Scientist: A methionine on the last helix of the target, bacterial ribosome-binding factor A, lies against two helices of our 65-residue minibinder at once. I'd like to follow the substitutions around it and across the site.

The target sequence is: MNGSIRTEKVAQTIRETLMNVLLRDVSDPRLSEVMVTDVKVSKDLHLARVYYDTRDGAALEEKKQKEIEKGLKSATPFLRRKIGEAMATKFTPDLRFERDTHSGEVAHLMSLMDQISHQDTSTSSEE

The starting binder is: SPDERARRILSKAGYFAEDLPDERAFERVFAILREYFAGESPRVRAQVERSRRFFGPLWRARHGQ

Predicted complex (target, then binder):
Amino acid sequence: MNGSIRTEKVAQTIRETLMNVLLRDVSDPRLSEVMVTDVKVSKDLHLARVYYDTRDGAALEEKKQKEIEKGLKSATPFLRRKIGEAMATKFTPDLRFERDTHSGEVAHLMSLMDQISHQDTSTSSEE
Amino acid sequence: SPDERARRILSKAGYFAEDLPDERAFERVFAILREYFAGESPRVRAQVERSRRFFGPLWRARHGQ
Repeated sequence: MNGSIRTEKVAQTIRETLMNVLLRDVSDPRLSEVMVTDVKVSKDLHLARVYYDTRDGAALEEKKQKEIEKGLKSATPFLRRKIGEAMATKFTPDLRFERDTHSGEVAHLMSLMDQISHQDTSTSSEE
Repeated sequence: SPDERARRILSKAGYFAEDLPDERAFERVFAILREYFAGESPRVRAQVERSRRFFGPLWRARHGQ
């Protein structure tokens, strides 16, 4: 089994753990809008780069961005403990959070999905 | 990469779907994602199904009670 498969599996475990914790276990209001979008793990497994965005997706005021960064820093010990539990290992990688600046394709897709929630009433002829 | 692109899209779409109060709307989001990635490799298409399996139980825990 090569190293890219192992790092990919570790990255997937971390990504899913963080997504679950942010949806279910974090009450910090600075993090209520945070969405983990990807995780990349270094080859030596000591560093995890965690990419995140916010639900509104728009450019944030500098104040709000700093609050998110402080919230993530404050939550890091808790998040690392949850990752360690999920990985069942003796070590847990350091976390580095980076803003995901991925662009208009995602915004377009999300706009289409918003239309789905409104179209439901117009296609209810079956039942 | 195609895998990275898919992970980012599926994460954001999954968070969106998980917040929807209507299960039919939740399922339709993943139907759209399946179609959106239909021309991609089997590995990318498998990510769509894995994402559905991840967010489905979370949706039910939040909304299905």

Colleague: That residue is the target's Met113. The three-helix binder also reaches a strand around Thr37 and a helix around Met19. All structures and outcomes here come from computation, with nothing measured experimentally. Each round alters the binder and is compared with the parent sequence, the best design so far.

Scientist: What comes of Phe16 to Trp in helix 1, with Phe54 to Asn in helix 3?

Colleague: The variant scores far below the parent sequence, with no reliable placement on the target. Phe16 rests on the target's Met110, Met113 and Asp114, and Phe54 on its Glu16, Met19 and Asn20. Trp may crowd the first patch, or small, polar Asn may leave the second uncovered.

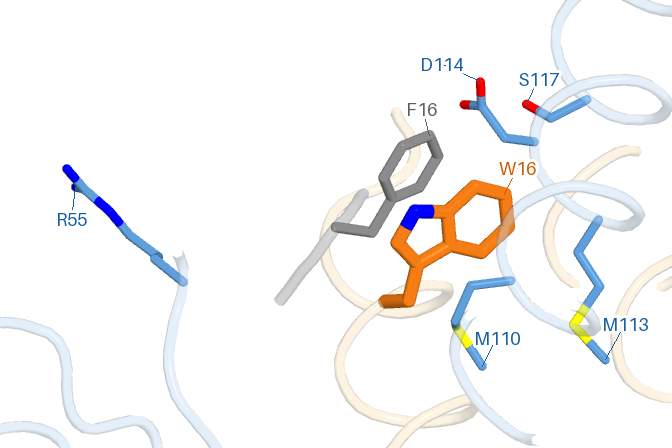
Phe16 to Trp near Met110, Met113 and Asp114, with the old side chain gray, the new one orange and target residues blue. Throughout, dashed lines are the polar contacts of just the one model drawn; the text follows the consensus of the predictions, so the two can differ.

Scientist: And Leu20 to Phe and Asp22 to Tyr in the first loop, plus Arg28 to Val in helix 2?

Colleague: That is predicted to bind far worse, and its position is uncertain. Leu20 touches the target's Ser117. Replacing Asp22 removes a like charge near the target's Asp120, but Val28 cannot keep arginine's salt bridge to that same residue, which may be part of the cost.

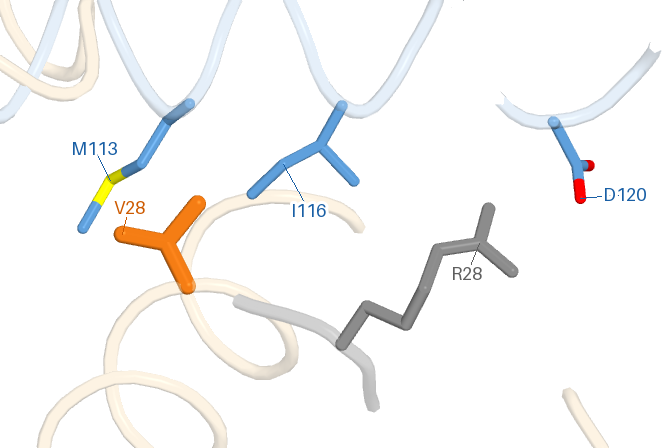
Arg28 to Val, overlaid on the earlier pose, beside the target's Met113, Ile116 and Asp120.

Scientist: What about Asp19 to Glu, Ile32 to Val and Val44 to Ile?

Colleague: Conservative as they are, they bring a large predicted loss. Asp19 pairs with the target's Arg55, Ile32 meets its Ile116, and Val44 has no lasting contact. The shorter Val32 might leave a gap, but no dependable complex emerges to show it.

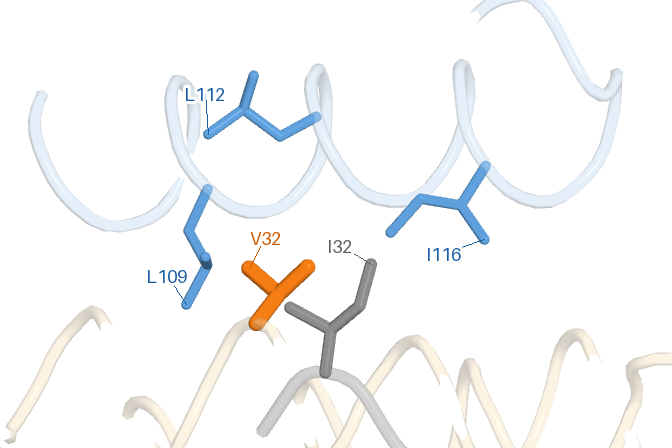
Ile32 to Val with the target's Leu109, Leu112 and Ile116.

Scientist: Suppose we take Arg28 to Lys, Tyr36 to Phe and Phe54 to Met.

Colleague: The design underperforms in silico, without a trustworthy binding mode. Lys keeps the charge that faces the target's Asp120, but Phe36 lacks the hydroxyl that bonds to its Glu105, and Met54 replaces a flat ring with a flexible chain. Any of these could contribute.

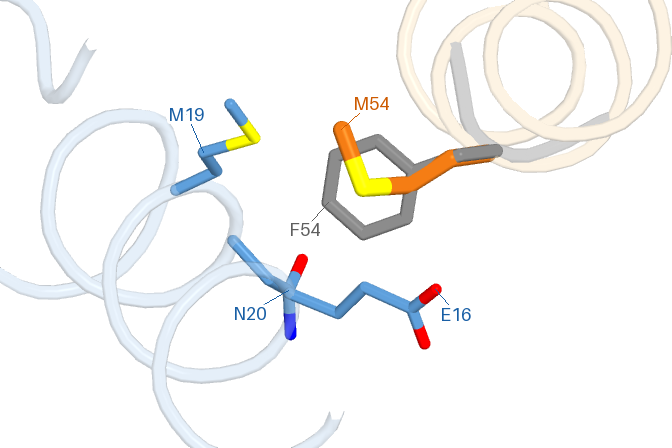
Phe54 to Met among the target's Glu16, Met19 and Asn20.

Scientist: How do Lys12 to Arg and Arg24 to Lys fare?

Colleague: They come out far behind in the prediction, which cannot settle the binder's location. Arg24 has no regular partner, whereas Lys12 runs past the target's Met35, Thr37 and Val106 to pair with Asp53. I suspect arginine's broader tip fits that space poorly.

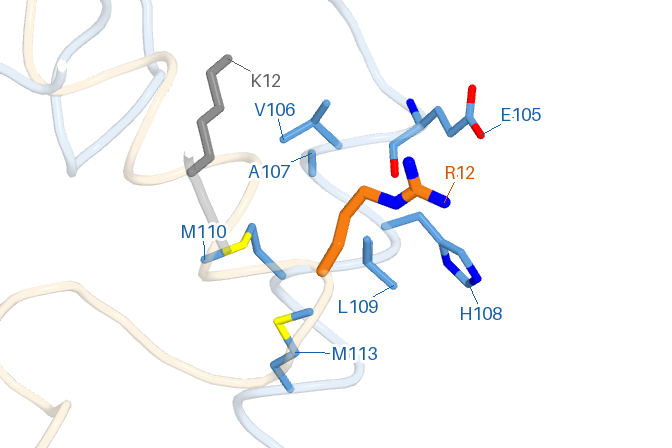
Lys12 to Arg, superimposed on the earlier pose, near the target's Val106, Leu109 and Met110.

Scientist: And Arg28 to Ser, alongside Arg43 to Lys in helix 3?

Colleague: Predicted binding is much worse, and the arrangement is unresolved. Lys43 could in principle still pair with the target's Glu8. Ser28 is short and uncharged, so it would probably give up arginine's contacts with the target's Ile116 and Asp120.

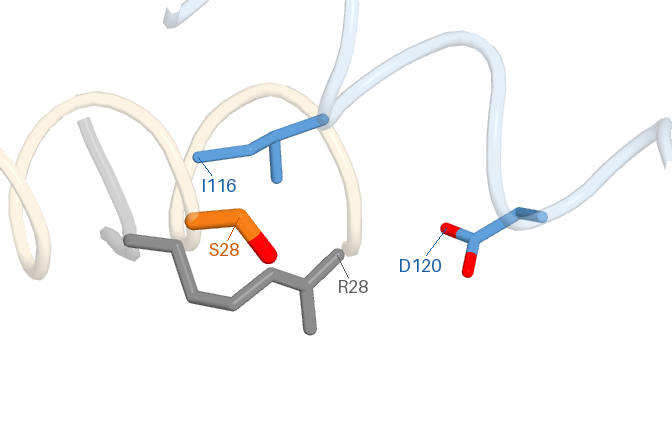
Ser in place of Arg28, with the target's Ile116 and Asp120.

Scientist: What happens with Phe16 to Tyr, Asp19 to Glu and Glu23 to Leu?

Colleague: This variant scores above the parent sequence and replaces it. Tyr16 keeps the ring against the target's Met110 and Met113 while adding a hydrogen bond to Asp114. Glu19 preserves the bridge to the target's Arg55, and the binder's Leu23 makes no lasting contact. The added hydroxyl is a plausible reason, though it isn't tested alone.

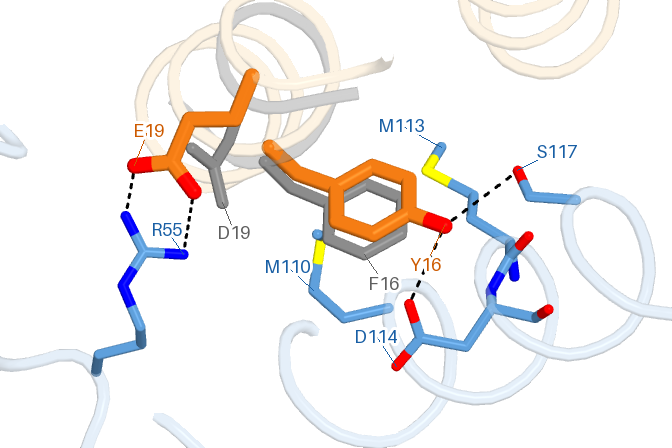
Phe16 to Tyr and Asp19 to Glu, with the target's Arg55, Met110, Met113 and Asp114.

Scientist: From there, what of Arg8 to Glu, Glu19 to Asn and Val29 to Ala?

Colleague: They underperform badly in silico, leaving the docking in doubt. Arg8 lies on the target's Thr37 and His102, where Glu could be repelled by nearby Asp38 and Asp100. Asn19 gives up the charge that pairs with the target's Arg55, and Ala29 offers less surface to its Met113.

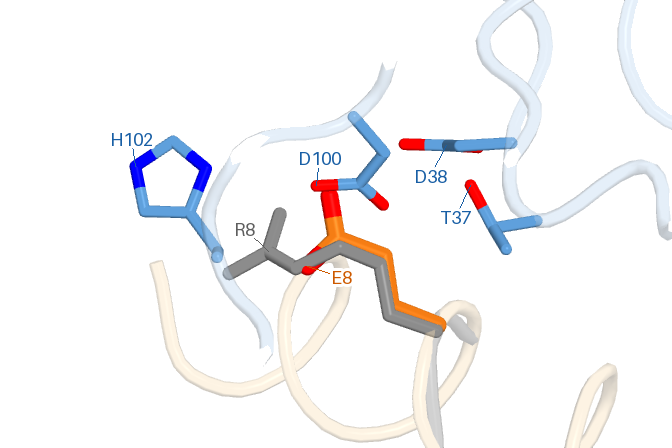
Arg8 to Glu, placed on the earlier pose, near the target's Thr37, Asp38, Asp100 and His102.

Scientist: Take Tyr16 to Phe, Tyr36 to Leu and Arg50 to His.

Colleague: That gives a predicted loss. Phe16 loses the bond to the target's Asp114 and keeps only Met113. Leu36 drops the bond to Glu105 and just grazes Leu109. His50 hydrogen-bonds to the target's Gln12 and Glu16, but the salt bridge is gone. Both tyrosines seem useful, though the three effects are entangled.

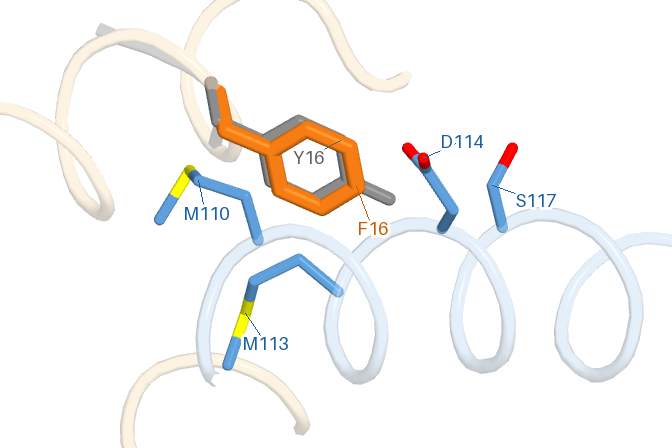
Tyr16 to Phe beside the target's Met110, Met113, Asp114 and Ser117.

Scientist: What do Arg8 to Tyr, Arg43 to Tyr and Arg50 to Ala do?

Colleague: The result is about level in the prediction, so the parent sequence stays. Tyr8 spreads over the target's Thr37, Asp100, His102, Ser103 and Val106 and bonds to Asp53. Tyr43 swaps a salt bridge to the target's Glu8 for a hydrogen bond, and Ala50 lets go of Gln12 and Glu16. Gains and losses may cancel.

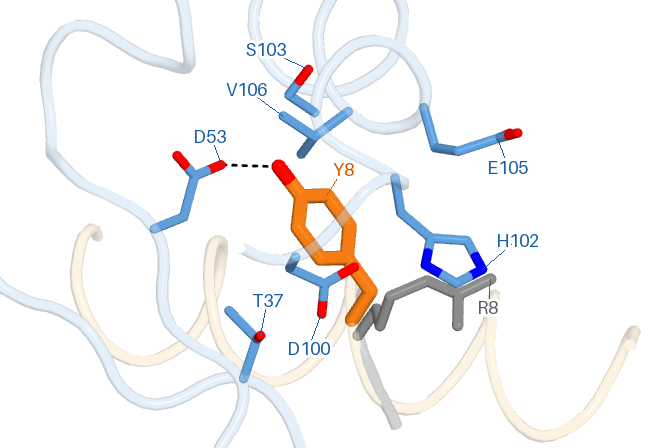
Arg8 to Tyr amid the target's Thr37, Asp53, Asp100, His102 and Val106.

Scientist: And Tyr16 to Arg with Phe54 to Lys?

Colleague: The pair scores far below the parent sequence, and no convincing complex forms in the model. Each new side chain could in principle find a target acid, Asp114 or Glu16. But both replace rings that cover target methionines, and charged chains probably do that job poorly.

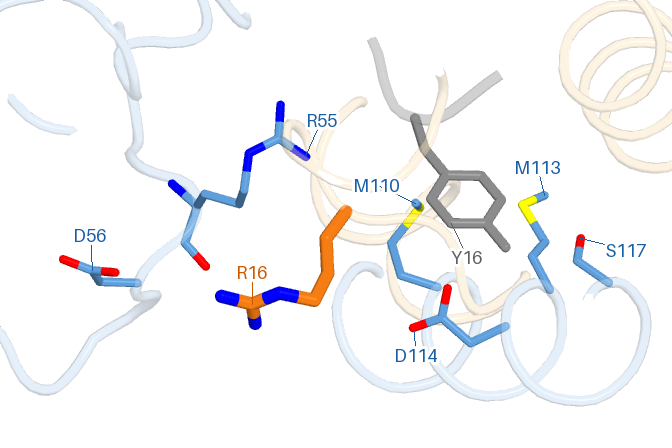
Tyr16 to Arg, mapped onto the earlier pose, near the target's Met110, Met113 and Asp114.

Scientist: How about Ala13 to Leu, Tyr36 to Phe and Phe54 to Gln?

Colleague: This design is predicted to bind worse. Leu13 adds the target's Met110 to its Met113 contact, but Phe36 cannot hydrogen-bond to Glu105. Gln54 bonds to the backbone of the target's Glu16 and still touches Met19, while leaving Asn20. Losing the hydroxyl or the ring may outweigh the extra packing.

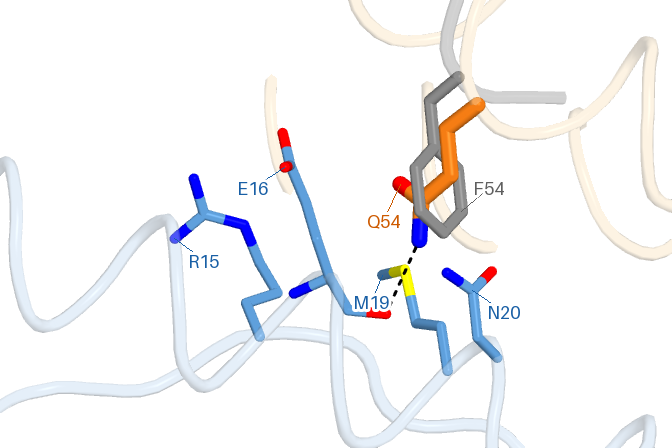
Phe54 to Gln against the target's Arg15, Glu16, Met19 and Asn20.

Scientist: Where do Ile32 to Trp and Arg43 to Asn lead?

Colleague: To a predicted gain, and both are carried forward. Ile32 reaches the target's Met113 and Ile116, while Trp32 covers Leu109 and Leu112 as well. Asn43 gives up the bridge to the target's Glu8, so the broad ring on that hydrophobic helix face is the likelier source of the gain.

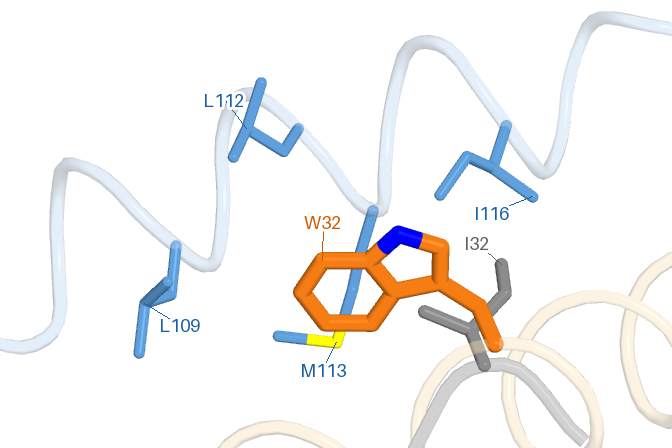
Ile32 to Trp against the target's Leu109, Leu112, Met113 and Ile116.

Scientist: What follows from Ser11 to Ala, Lys12 to Arg and Val29 to Gln?

Colleague: They fall far behind in the prediction, with no credible pose. Ala11 lacks the hydroxyl with which serine can bond to the backbone of the target's Val36, and Gln29 puts a polar group by its Met113. Arg12 again accompanies a large loss, again with other substitutions.

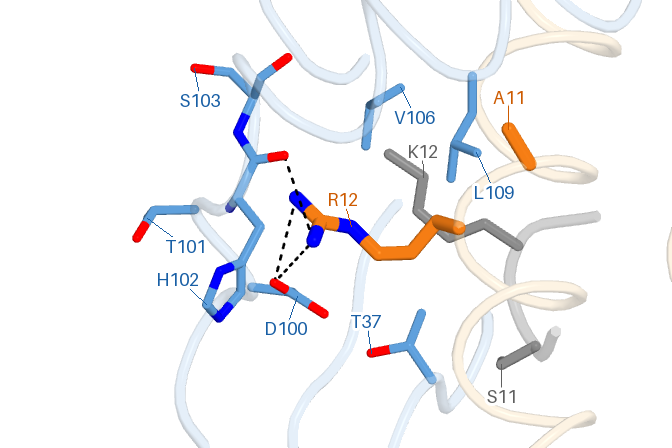
Lys12 to Arg and Ser11 to Ala, near the target's Thr37, His102, Val106 and Leu109.

Scientist: And Glu18 to Leu in helix 1, with Asn43 to Arg?

Colleague: This outperforms the parent sequence in silico and takes its place. Glu18 only brushes the target's Leu23, whereas Leu18 settles against it. The restored Arg43 hardly reaches the target's Glu8, so I'd infer that the contact between the two leucines matters more.

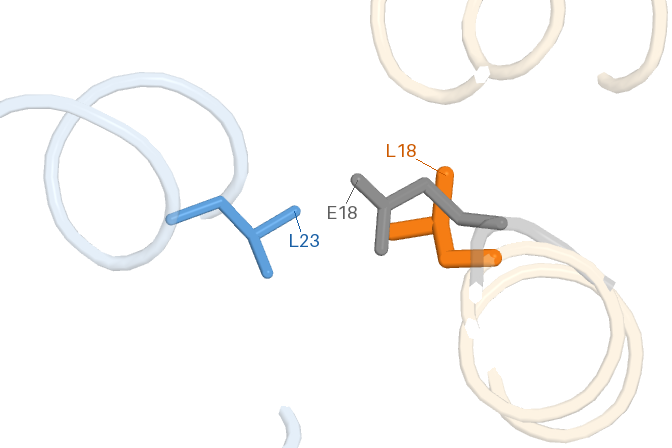
Glu18 to Leu next to the target's Leu23.

Scientist: What about Tyr16 to Gly and Glu19 to Lys?

Colleague: The predicted loss is large. By now Tyr16 spans the target's Met110, Met113, Asp114 and Ser117, hydrogen-bonding to the last two and to the Met113 backbone. Gly keeps none of that and tends to destabilize helices. Position 19 only skims the target's Arg55 either way, which points toward the missing ring.

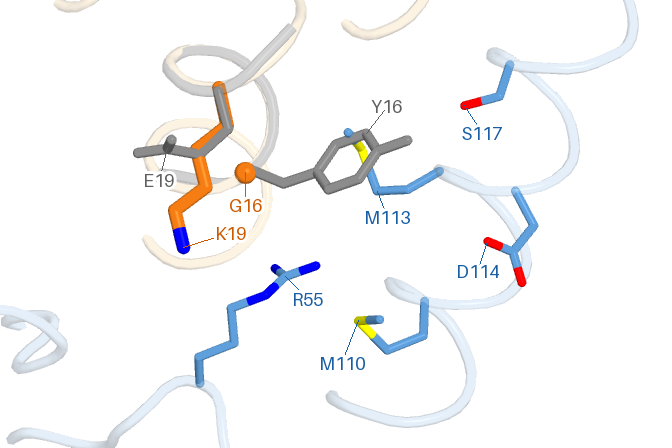
Tyr16 to Gly and Glu19 to Lys, with the target's Arg55, Met110, Met113, Asp114 and Ser117.

Scientist: Consider Tyr15 to Val and Tyr16 to His.

Colleague: Together they score below the parent sequence. Val15 still meets the target's Met19 and Met35, but loses Leu23 and the bond to the Val36 backbone. His16 touches only Met110 and Asp114 on the target, without tyrosine's hydrogen bonds. Both seem too short to do the whole job.

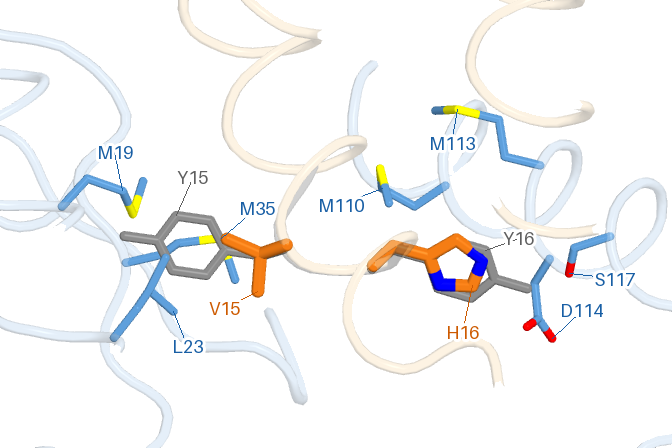
Tyr15 to Val and Tyr16 to His, with the target's Met19, Leu23, Met35, Met110 and Asp114.

Scientist: How do Arg7 to Gln and Lys12 to Ile compare?

Colleague: They are predicted to bind worse. Gln7 replaces a like-charge encounter with the target's Arg15 by a hydrogen bond, but forfeits the salt bridge to Asp38. Ile12 packs against the target's Thr37, Val106 and Met110, yet cannot pair with Asp53. The two lost bridges probably cost more than the new contacts return.

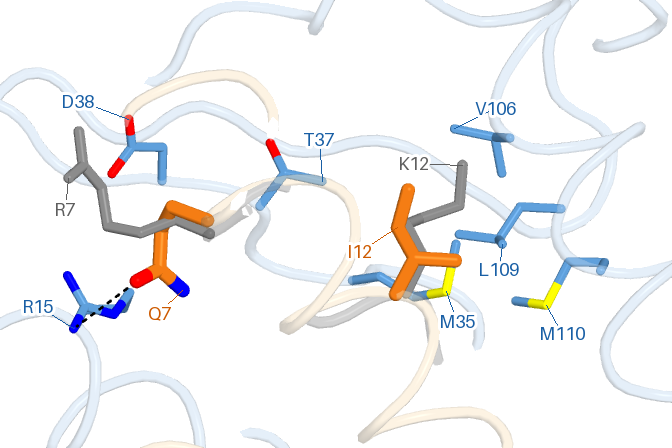
Arg7 to Gln and Lys12 to Ile, near the target's Arg15, Thr37, Asp38, Val106 and Met110.

Scientist: And Arg7 to Leu with Leu20 to Phe?

Colleague: That comes out far behind in the prediction. Leu7 makes only glancing contact with the target's Arg15, Thr37 and Asp38, although the binder's Arg8 picks up a bridge to Asp38. Phe20 still touches the target's Ser117, but the binder's Tyr16 and Arg28 lose their bonds to it, perhaps displaced by the ring.

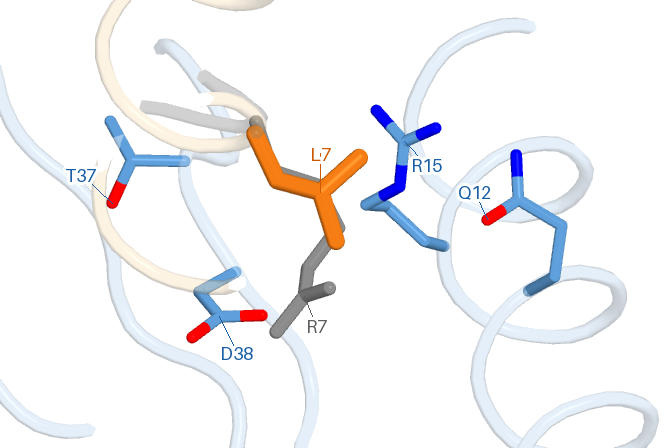
Arg7 to Leu by the target's Gln12, Arg15, Thr37 and Asp38.

Scientist: Which design is best overall?

Colleague: The last parent sequence, which scores far above the start and has a confidently modelled interface. It carries Phe16 to Tyr, Glu18 to Leu, Asp19 to Glu, Glu23 to Leu and Ile32 to Trp, with position 43 back at Arg.

Its sequence is: SPDERARRILSKAGYYALELPDLRAFERVFAWLREYFAGESPRVRAQVERSRRFFGPLWRARHGQ

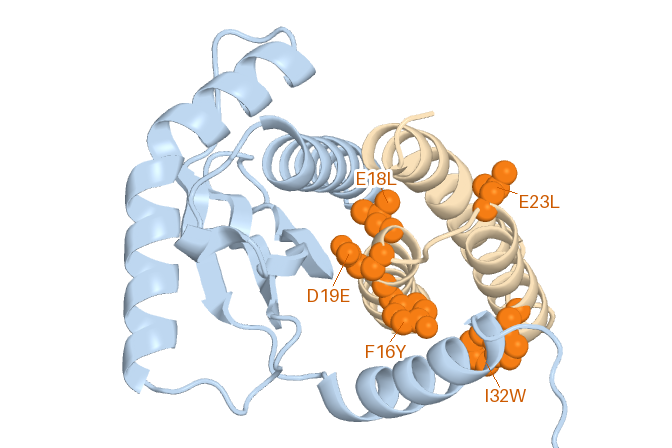
The final complex, with the target pale blue, the binder pale orange and side chains that differ from the start as orange spheres.

Scientist: So what does this target want from a binder?

Colleague: The predictions favor aromatic cover on its helix from Leu109 to Ser117: binder Trp32 on the hydrophobic face, and Tyr16 and Tyr36 with hydroxyls for Asp114 and Glu105. Around the target's Met19 and Leu23, they favor binder Tyr15, Leu18 and Phe54. Binder Arg7 and Lys12 supply positive charges for the target's Asp38 and Asp53, Ser11 bonds to the strand's backbone, and Val29 and Arg28 meet Met113 and Ile116. Position 43 appears more forgiving.

Since substitutions always come in groups, each preference is an inference. Still, the predictions argue against replacing the rings at 15, 16 and 54 with small or charged side chains, removing the hydroxyls at 16 and 36, shortening 28, or putting Arg at 12 or Phe at 20.